Q: What are the target and the starting design, and how do they sit together?

A: The target is a GNAT family N-acetyltransferase from Cellulomonadaceae, possibly a single domain: MSFAEYRPGRARDPLPVVVRAALPADVEALVAVQHAAGRTVDADALGRAIANPDRCVLLAEPRAAAGSTPADRAARGCPVLGWALTHHRTEPADDADPAPPGHYLGGVTVHPDHRRRGVAVALTDARMRWVAARPDHEGAVYYVVNPANRASIALHERWGFREVMRADRLAGVTFTGDVGILMRAEPR

The starting binder is a nanobody: QVQLQESGGGLVQAGGSLRLTCALSERFTKNDLLGWFRQPPGKEREFVASLSWNGDKTHYTDSVKGRFTISRDNAENTLYLQMNSLKTEDTAVYYCAAIDMRFIMFMDGFQYWGQGTQVTVSS

In silico complex, binder last:
């Protein structure tokens, strides 16, 4: 059960959103979005991810009035519509976990009140561009997914993701009840 | 394979207490964030509480702060939810869950789920 926040259905008008890098002051707002979505996340792990230059943690927020900065908005607690991250796997592939080292898209969480408004697409597009700007991307970006999550698979086709392999453990994730799929695209 | 097993649910009057127990398989380690979720009748599953493996970080949804306490017994490999001052709004199926903190790859909250235990709070 991964990527459950993307639920295809009747589209609504896209929100005018800005995607920006998360700041340390945003951590509690991101945790709150997770809780609203029936999930959680470790705040310390999230803070470390935000501080890690080898990772991208992005959030979507409403288009702000002129004159405000990201730091000002984080300090004031501007609404967060959704957020997403990347992770850089440096461990070599092996028989127990055949996922290669490289850049991976992590999860996307869209606040339940703002689903089907293009927030997940905006966050994923921004993460793909972030990976494309990395000097160490080696022509690849990955994600892992449960085969049952057809909505996630369909969403990611927009960026050319294709199945590369299946395994019961990929990139540190053990898939229960089924095998996981490793998906790969070229960064762009 | 059963990797998380909840128990301790039941029927209780408003104002009462229950303690939920989750037996953890030995596969869970210091790399895991542990938590409790609930699904009220007719509603989506919602976050209740989480606990870092070593017990030093906790988080609670606002509606249960001050009434519920999450904890873990290292020796018995057991996660608990102590629920005090119960309200009819606390009626739900309660699930324990675990997620690998190293990668936060699944933003649906948790990678492993128990089968749930029913808590019913009557007025």
């Amino acid at each position: 059960m991964s990527f459950a926040e993307y639920r295809p259905g009747r589209a609504r008008d896209p929100l005018p959103v800005v995607v920006r890098a998360a700041l340390p002051a945003d951590v509690e707002a991101l945790v709150a979005v997770q809780h609203a979505a029936g999930r959680t996340v470790d705040a310390d792990a999230l803070g470390r991810a935000i501080a890690n230059p080898d990772r991208c943690v992005l959030l979507a927020e409403p288009r702000a009035a002129a004159g405000s900065t990201p730091a000002d908005r984080a300090a004031r607690g501007c609404p967060v519509l959704g957020w997403a991250l990347t992770h850089h796997r440096t461990e070599p592939a092996d028989d127990a976990d055949p996922a290669p080292p490289g850049h991976y898209l992590g999860g996307v969480t869209v606040h339940p009140d703002h689903r089907r408004r293009g927030v997940a697409v905006a966050l994923t597009d921004a993460r793909m561009r972030w990976v494309a700007a990395r000097p160490d991307h080696e022509g690849a970006v990955y994600y892992v997914v449960n085969p049952a999550n057809r909505a996630s698979i369909a969403l990611h086709e927009r960026w050319g993701f294709r199945e590369v392999m299946r395994a019961d453990r990929l990139a540190g994730v053990t898939f229960t009840g089924d095998v996981g799929i490793l998906m790969r695209a070229e960064p762009r | 394979q059963v990797q998380l097993q909840e128990s301790g649910g039941g029927l209780v009057q408003a104002g009462g207490s229950l303690r939920l127990t989750c037996a953890l398989s030995e596969r869970f380690t210091k790399n895991d964030l542990l938590g409790w979720f609930r699904q009220p009748p007719g509603k989506e599953r919602e976050f209740v509480a989480s606990l870092s493996w070593n017990g030093d970080k906790t988080h609670y949804t606002d509606s249960v702060k001050g009434r519920f306490t999450i904890s873990r017994d290292n020796a018995e490999n057991t996660l608990y939810l102590q629920m005090n001052s119960l309200k009819t709004e606390d009626t739900a199926v309660y699930y324990c869950a675990a997620i690998d903190m190293r990668f936060i790859m699944f933003m649906d909250g948790f990678q492993y789920w128990g089968q749930g235990t029913q808590v019913t709070v009557s007025s």

It has no reliable modelled position on the target. All structures and outcomes here are computed, so real binding may differ. Numbering runs sequentially along each chain, not by an antibody scheme. Each round alters the template, the best design so far.

Q: Does the binder do better or worse with L33M in CDR1 and F106Q in CDR3?

A: Worse, by prediction. The pair trades a branched side chain for a flexible one and a ring for an amide. Neither design docks convincingly, so contacts offer no explanation.

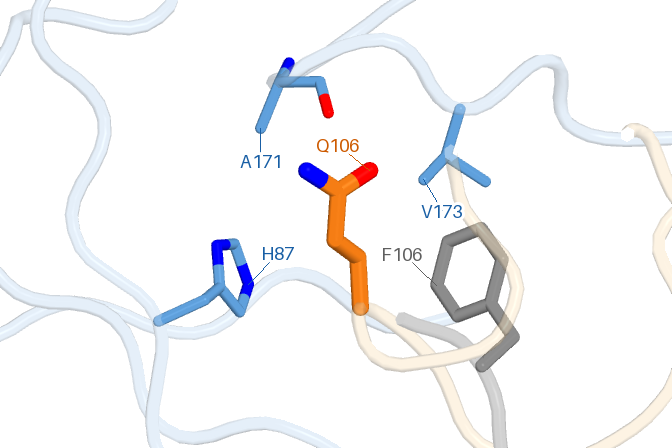
F106Q near target H87, A171 and V173, with old side chains gray, new ones orange and target residues blue. Throughout, dashed lines are the polar contacts of just the one model drawn; the discussion ignores those that don't recur across predictions.

Q: Would M101D, G109F and F110Q in CDR3 give me a better binder?

A: No, an equivalent one is predicted. Adding a charge and moving a ring one place leaves the pose uncertain, and the template stays.

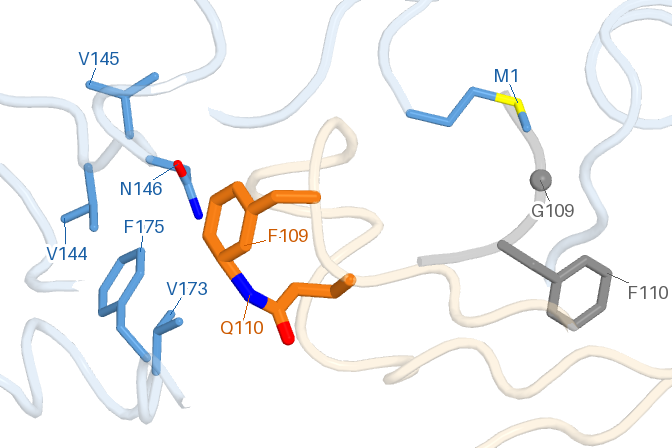
G109F and F110Q near target V144, N146, V173 and F175.

Q: Does L33I bring stronger binding?

A: No, predicted binding weakens. Isoleucine branches closer to the backbone, but without a dependable pose the cause is unclear.

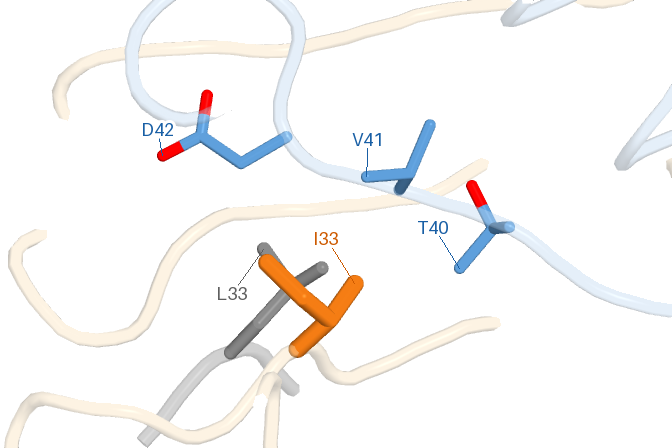
L33I near target T40, V41 and D42.

Q: What happens with L33P plus K57R in CDR2?

A: Predicted binding decreases. Proline constrains the backbone and arginine keeps the positive charge, but there is still no settled interface to interpret.

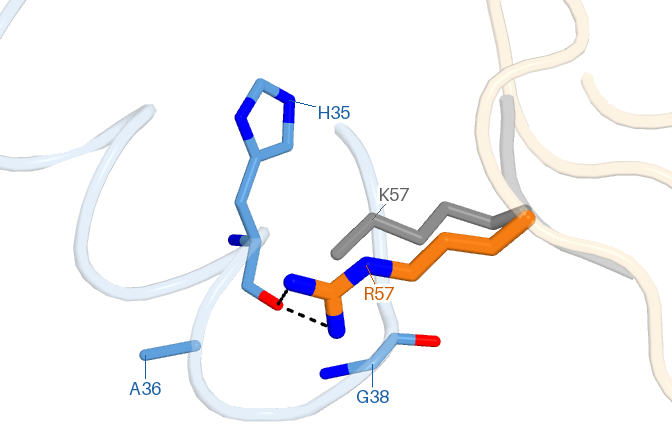
K57R near target H35, A36 and G38.

Q: How would binding shift with F103L and Q111V in CDR3?

A: It is expected to weaken. A ring and an amide become aliphatic side chains, and the placement remains unresolved.

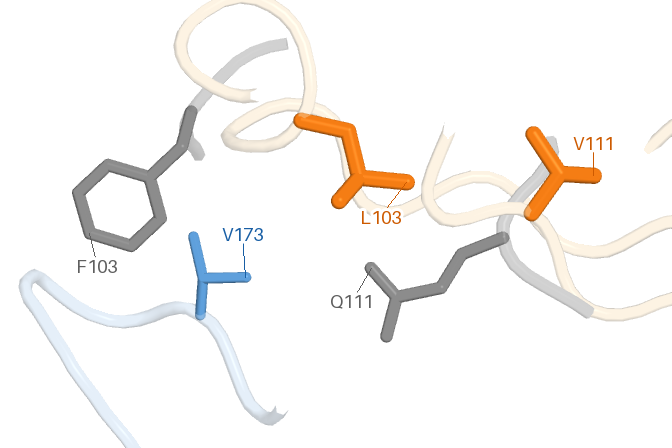
F103L and Q111V with target V173.

Q: What would you anticipate from F103S and F106V?

A: A predicted decline. CDR3 loses two rings, though no trustworthy contacts show whether that is why. The starting design remains the template.

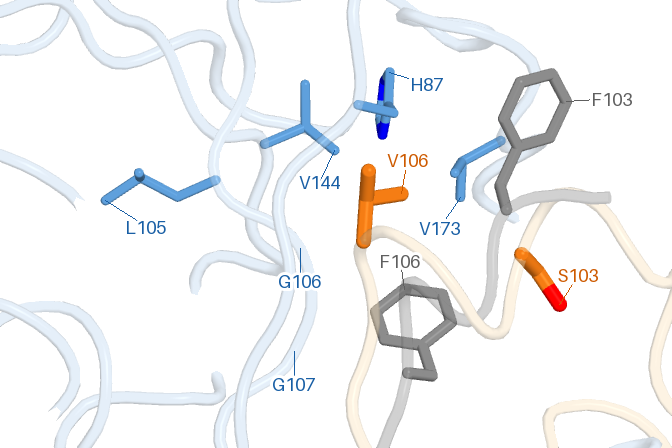
F103S and F106V near target H87, G107, V144 and V173.

Q: Is binding better or worse with I104L and G109D in CDR3?

A: Better in the model, and a defined pose appears. Binder L104 rests against target A45 and L85 and forms a backbone hydrogen bond with target G107, while binder D109 touches target N146. Leucine plausibly suits that nonpolar patch, though the two effects cannot be separated. Both substitutions enter the template.

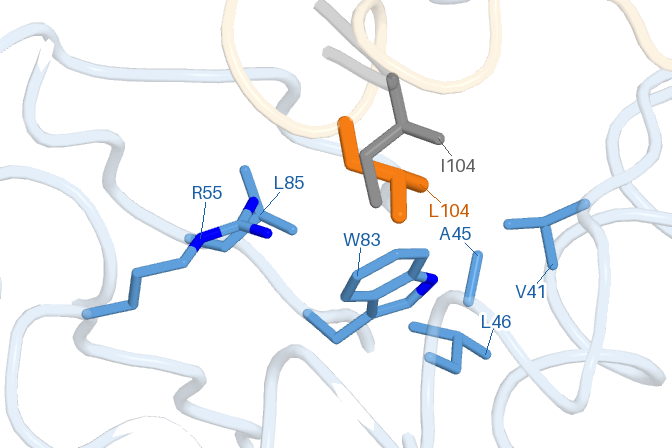
I104L near target A45, L46, W83 and L85.

Q: Would K57Y with D109K make a better binder?

A: No, a far worse one is predicted. Binder K57 loses its salt bridge to target D44, the residue that touches target N146 reverses charge, and the pose becomes unreliable. Either change could be responsible.

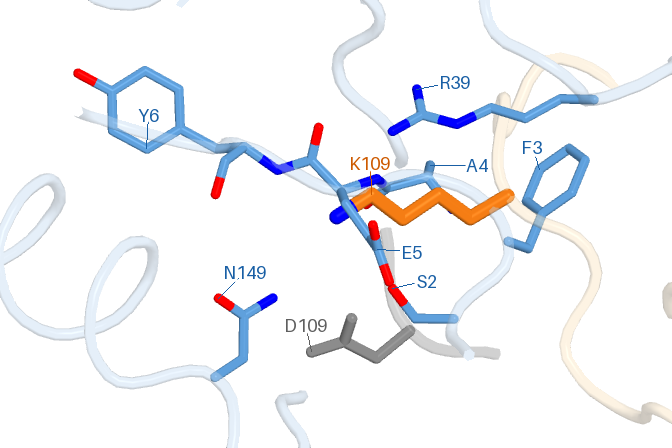
D109K near target F3, R39 and N149, overlaid on the earlier pose.

Q: Does F110M in CDR3 strengthen binding?

A: No, computed binding weakens. The phenylalanine lies against target V144, V173 and F175, whereas methionine reaches only V173. In this template, the lost packing probably costs something.

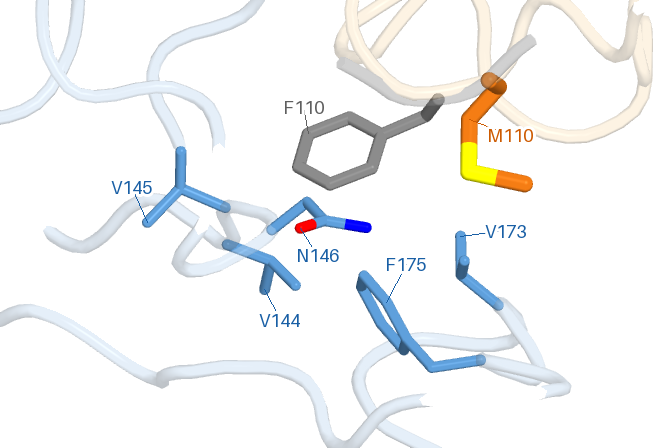
F110M near target V144, V173 and F175.

Q: What happens if I introduce L104S?

A: Predicted binding decreases, and the pose is no longer dependable. Serine is small and polar, so it probably cannot replace leucine against target A45 and L85.

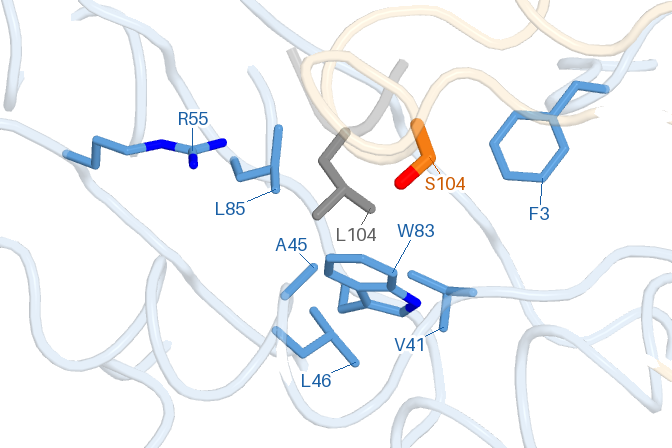
L104S near target A45, L46 and L85, overlaid on the earlier pose.

Q: How would binding shift with M107W and Q111Y in CDR3?

A: It is expected to strengthen. Binder M107 touches target V144, while the larger tryptophan meets target F3, R39, G107 and V108. Position 111 moves from target F3 to R39, and its tyrosine hydrogen bonds to the backbone of target T40. Binder D109 also picks up target F175. The broad rings seem to cover more surface, and both are kept.

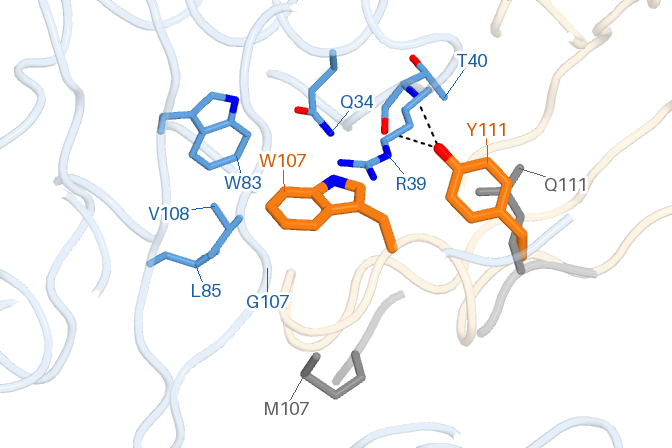
M107W and Q111Y near target R39, T40, G107 and V108.

Q: What would you anticipate from F110N?

A: A large predicted improvement. By now binder F110 touches only target V173, and asparagine makes no lasting contact. The gains lie elsewhere: binder W107 hydrogen bonds to target T109 and the backbone of target G107, and binder H59 meets target E28. With the ring's earlier packing mostly gone, a small polar residue may let the loop settle better. N110 joins the template.

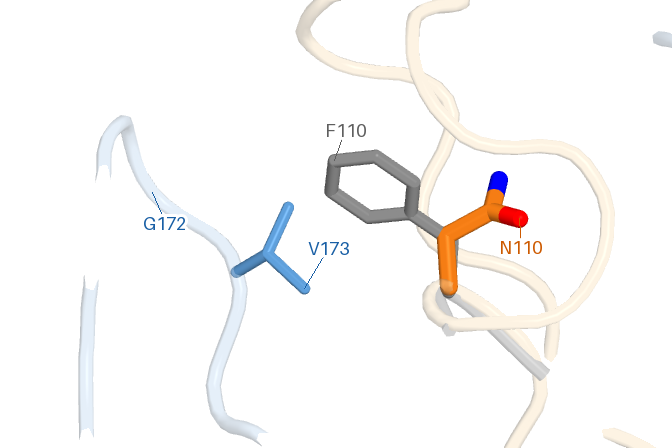
F110N near target G172 and V173.

Q: Is binding better or worse with S52P in CDR2 plus F103Y and F106L?

A: Better, by prediction. Position 52 only grazes target D42 either way. Binder Y103 keeps the contact with target H87 and the backbone hydrogen bond to target R55, and adds a hydrogen bond to target E91, which suits its new hydroxyl. Position 106 moves from target V144 and V173 to V41 and W83, another nonpolar patch.

Binder W107 leaves target R39 and W83 for target Y104 and L105, hydrogen bonding to the latter's backbone, and binder H59 loses its packing on target E28. All three substitutions are kept, with the credit undivided.

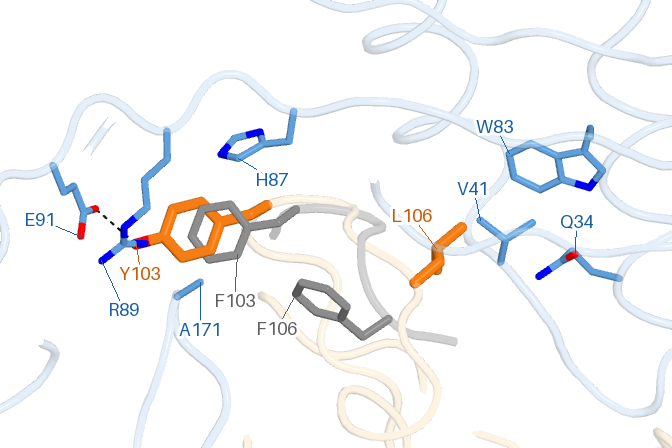
F103Y and F106L near target V41, W83, H87 and E91.

Q: Would H59V in CDR2, with L104Y and M105L, give me a better binder?

A: No, a worse one is predicted. Binder H59 hydrogen bonds to target E28 and lies against V31 and H35, while valine merely brushes H35. Tyrosine at 104 keeps target A45, bonds to its backbone and gains V41, but loses L46, L85 and the bond to R55. Leucine at 105 trades target H87 for V41 and L85, keeping the backbone bond to G107. Binder I99, L106 and W107 also lose contacts, so the bulkier tyrosine may displace the loop, but no single cause is isolated.

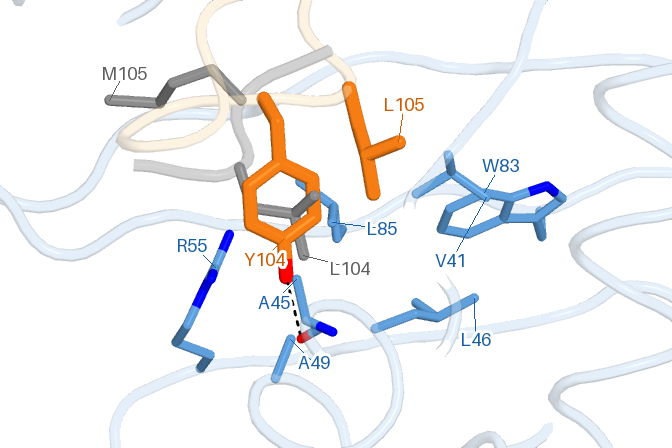
L104Y and M105L near target V41, A45, L46 and L85.

Q: Does M105S bring stronger binding?

A: No, predicted binding about matches the template, which stays. Methionine rests on target H87 and bonds through its backbone to target G107, whereas serine only skims target L85, H87 and G106. Binder L106 and W107 lose some contacts, but L106 gains a backbone bond to target G106 and packing on G107, which may compensate.

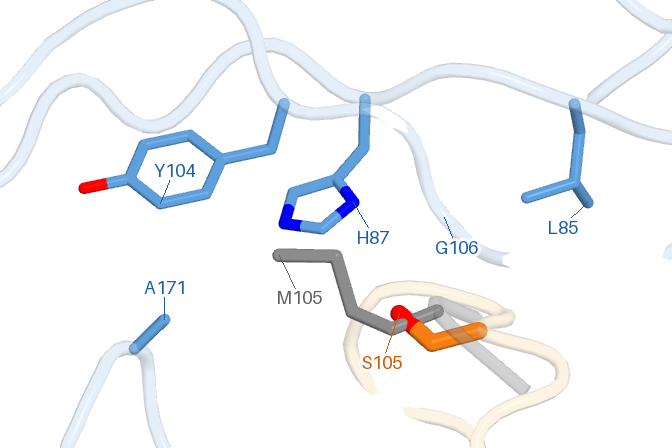
M105S near target L85, H87 and G106.

Q: What happens with D100T and R102D in CDR3?

A: Predicted binding decreases. Binder R102 sits near the like-charged target R169, so an acid might seem attractive, yet aspartate only grazes target V173. Position 100 loses its faint touch on target G172. The pose shifts, and despite some new contacts, binder Y103 loses its bond to target E91 and binder L104 leaves target A45 and L46. Those losses may explain the drop.

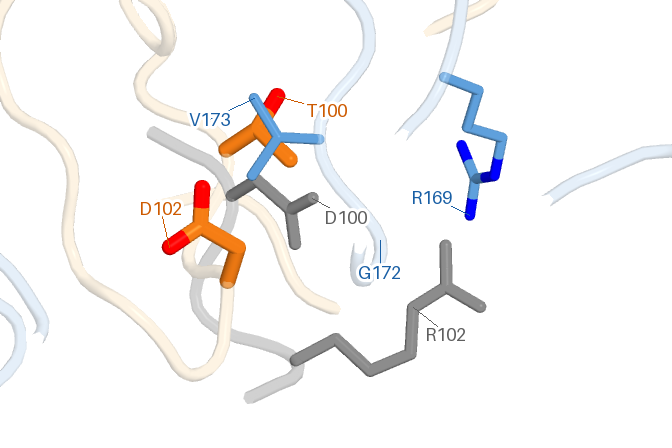
D100T and R102D near target R169, G172 and V173.

Q: Which design comes out best overall?

A: The template carrying S52P, F103Y, I104L, F106L, M107W, G109D, F110N and Q111Y. It has a confidently modelled interface and is predicted to bind far better than the start: QVQLQESGGGLVQAGGSLRLTCALSERFTKNDLLGWFRQPPGKEREFVASLPWNGDKTHYTDSVKGRFTISRDNAENTLYLQMNSLKTEDTAVYYCAAIDMRYLMLWDDNYYWGQGTQVTVSS

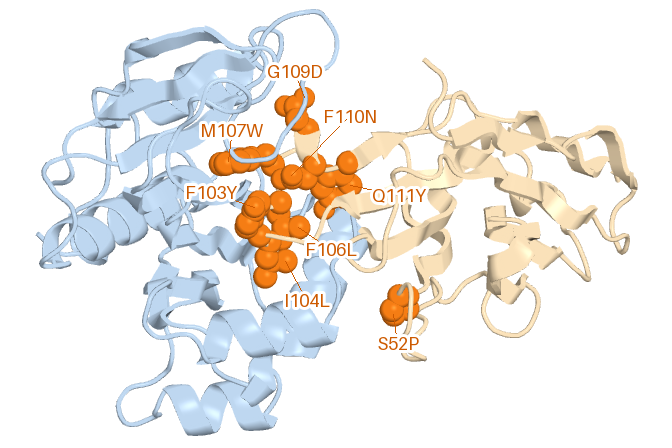
The final complex, with the target pale blue, the binder pale orange and side chains that differ from the start as orange spheres.

Q: What does this target want from a binder?

A: The predictions favor a CDR3 that lays nonpolar side chains on the target's strands and nearby helix. Leucine at 104 covers target A45, L46 and L85, leucine at 106 meets V41 and W83, and tryptophan at 107 spans a patch including target Y104, Y143, V144 and V173.

Polar contacts surround that core. Binder Y103 bonds to target E91, Y111 to the T40 backbone and D109 to N146, while binder D108 pairs with target R39. Outside CDR3, binder E44 pairs with target R115, K57 with D44 and H59 with E28, and binder L33, F37 and F47 gather around target T40.

Position 105 tolerates serine, and 110 does best as asparagine once W107 and Y111 are present. The predictions argue against serine at 104, isoleucine at 33 and, in the earlier template, methionine at 110. They also disfavor K57Y with D109K, D100T with R102D, and H59V with L104Y and M105L, though only as combinations.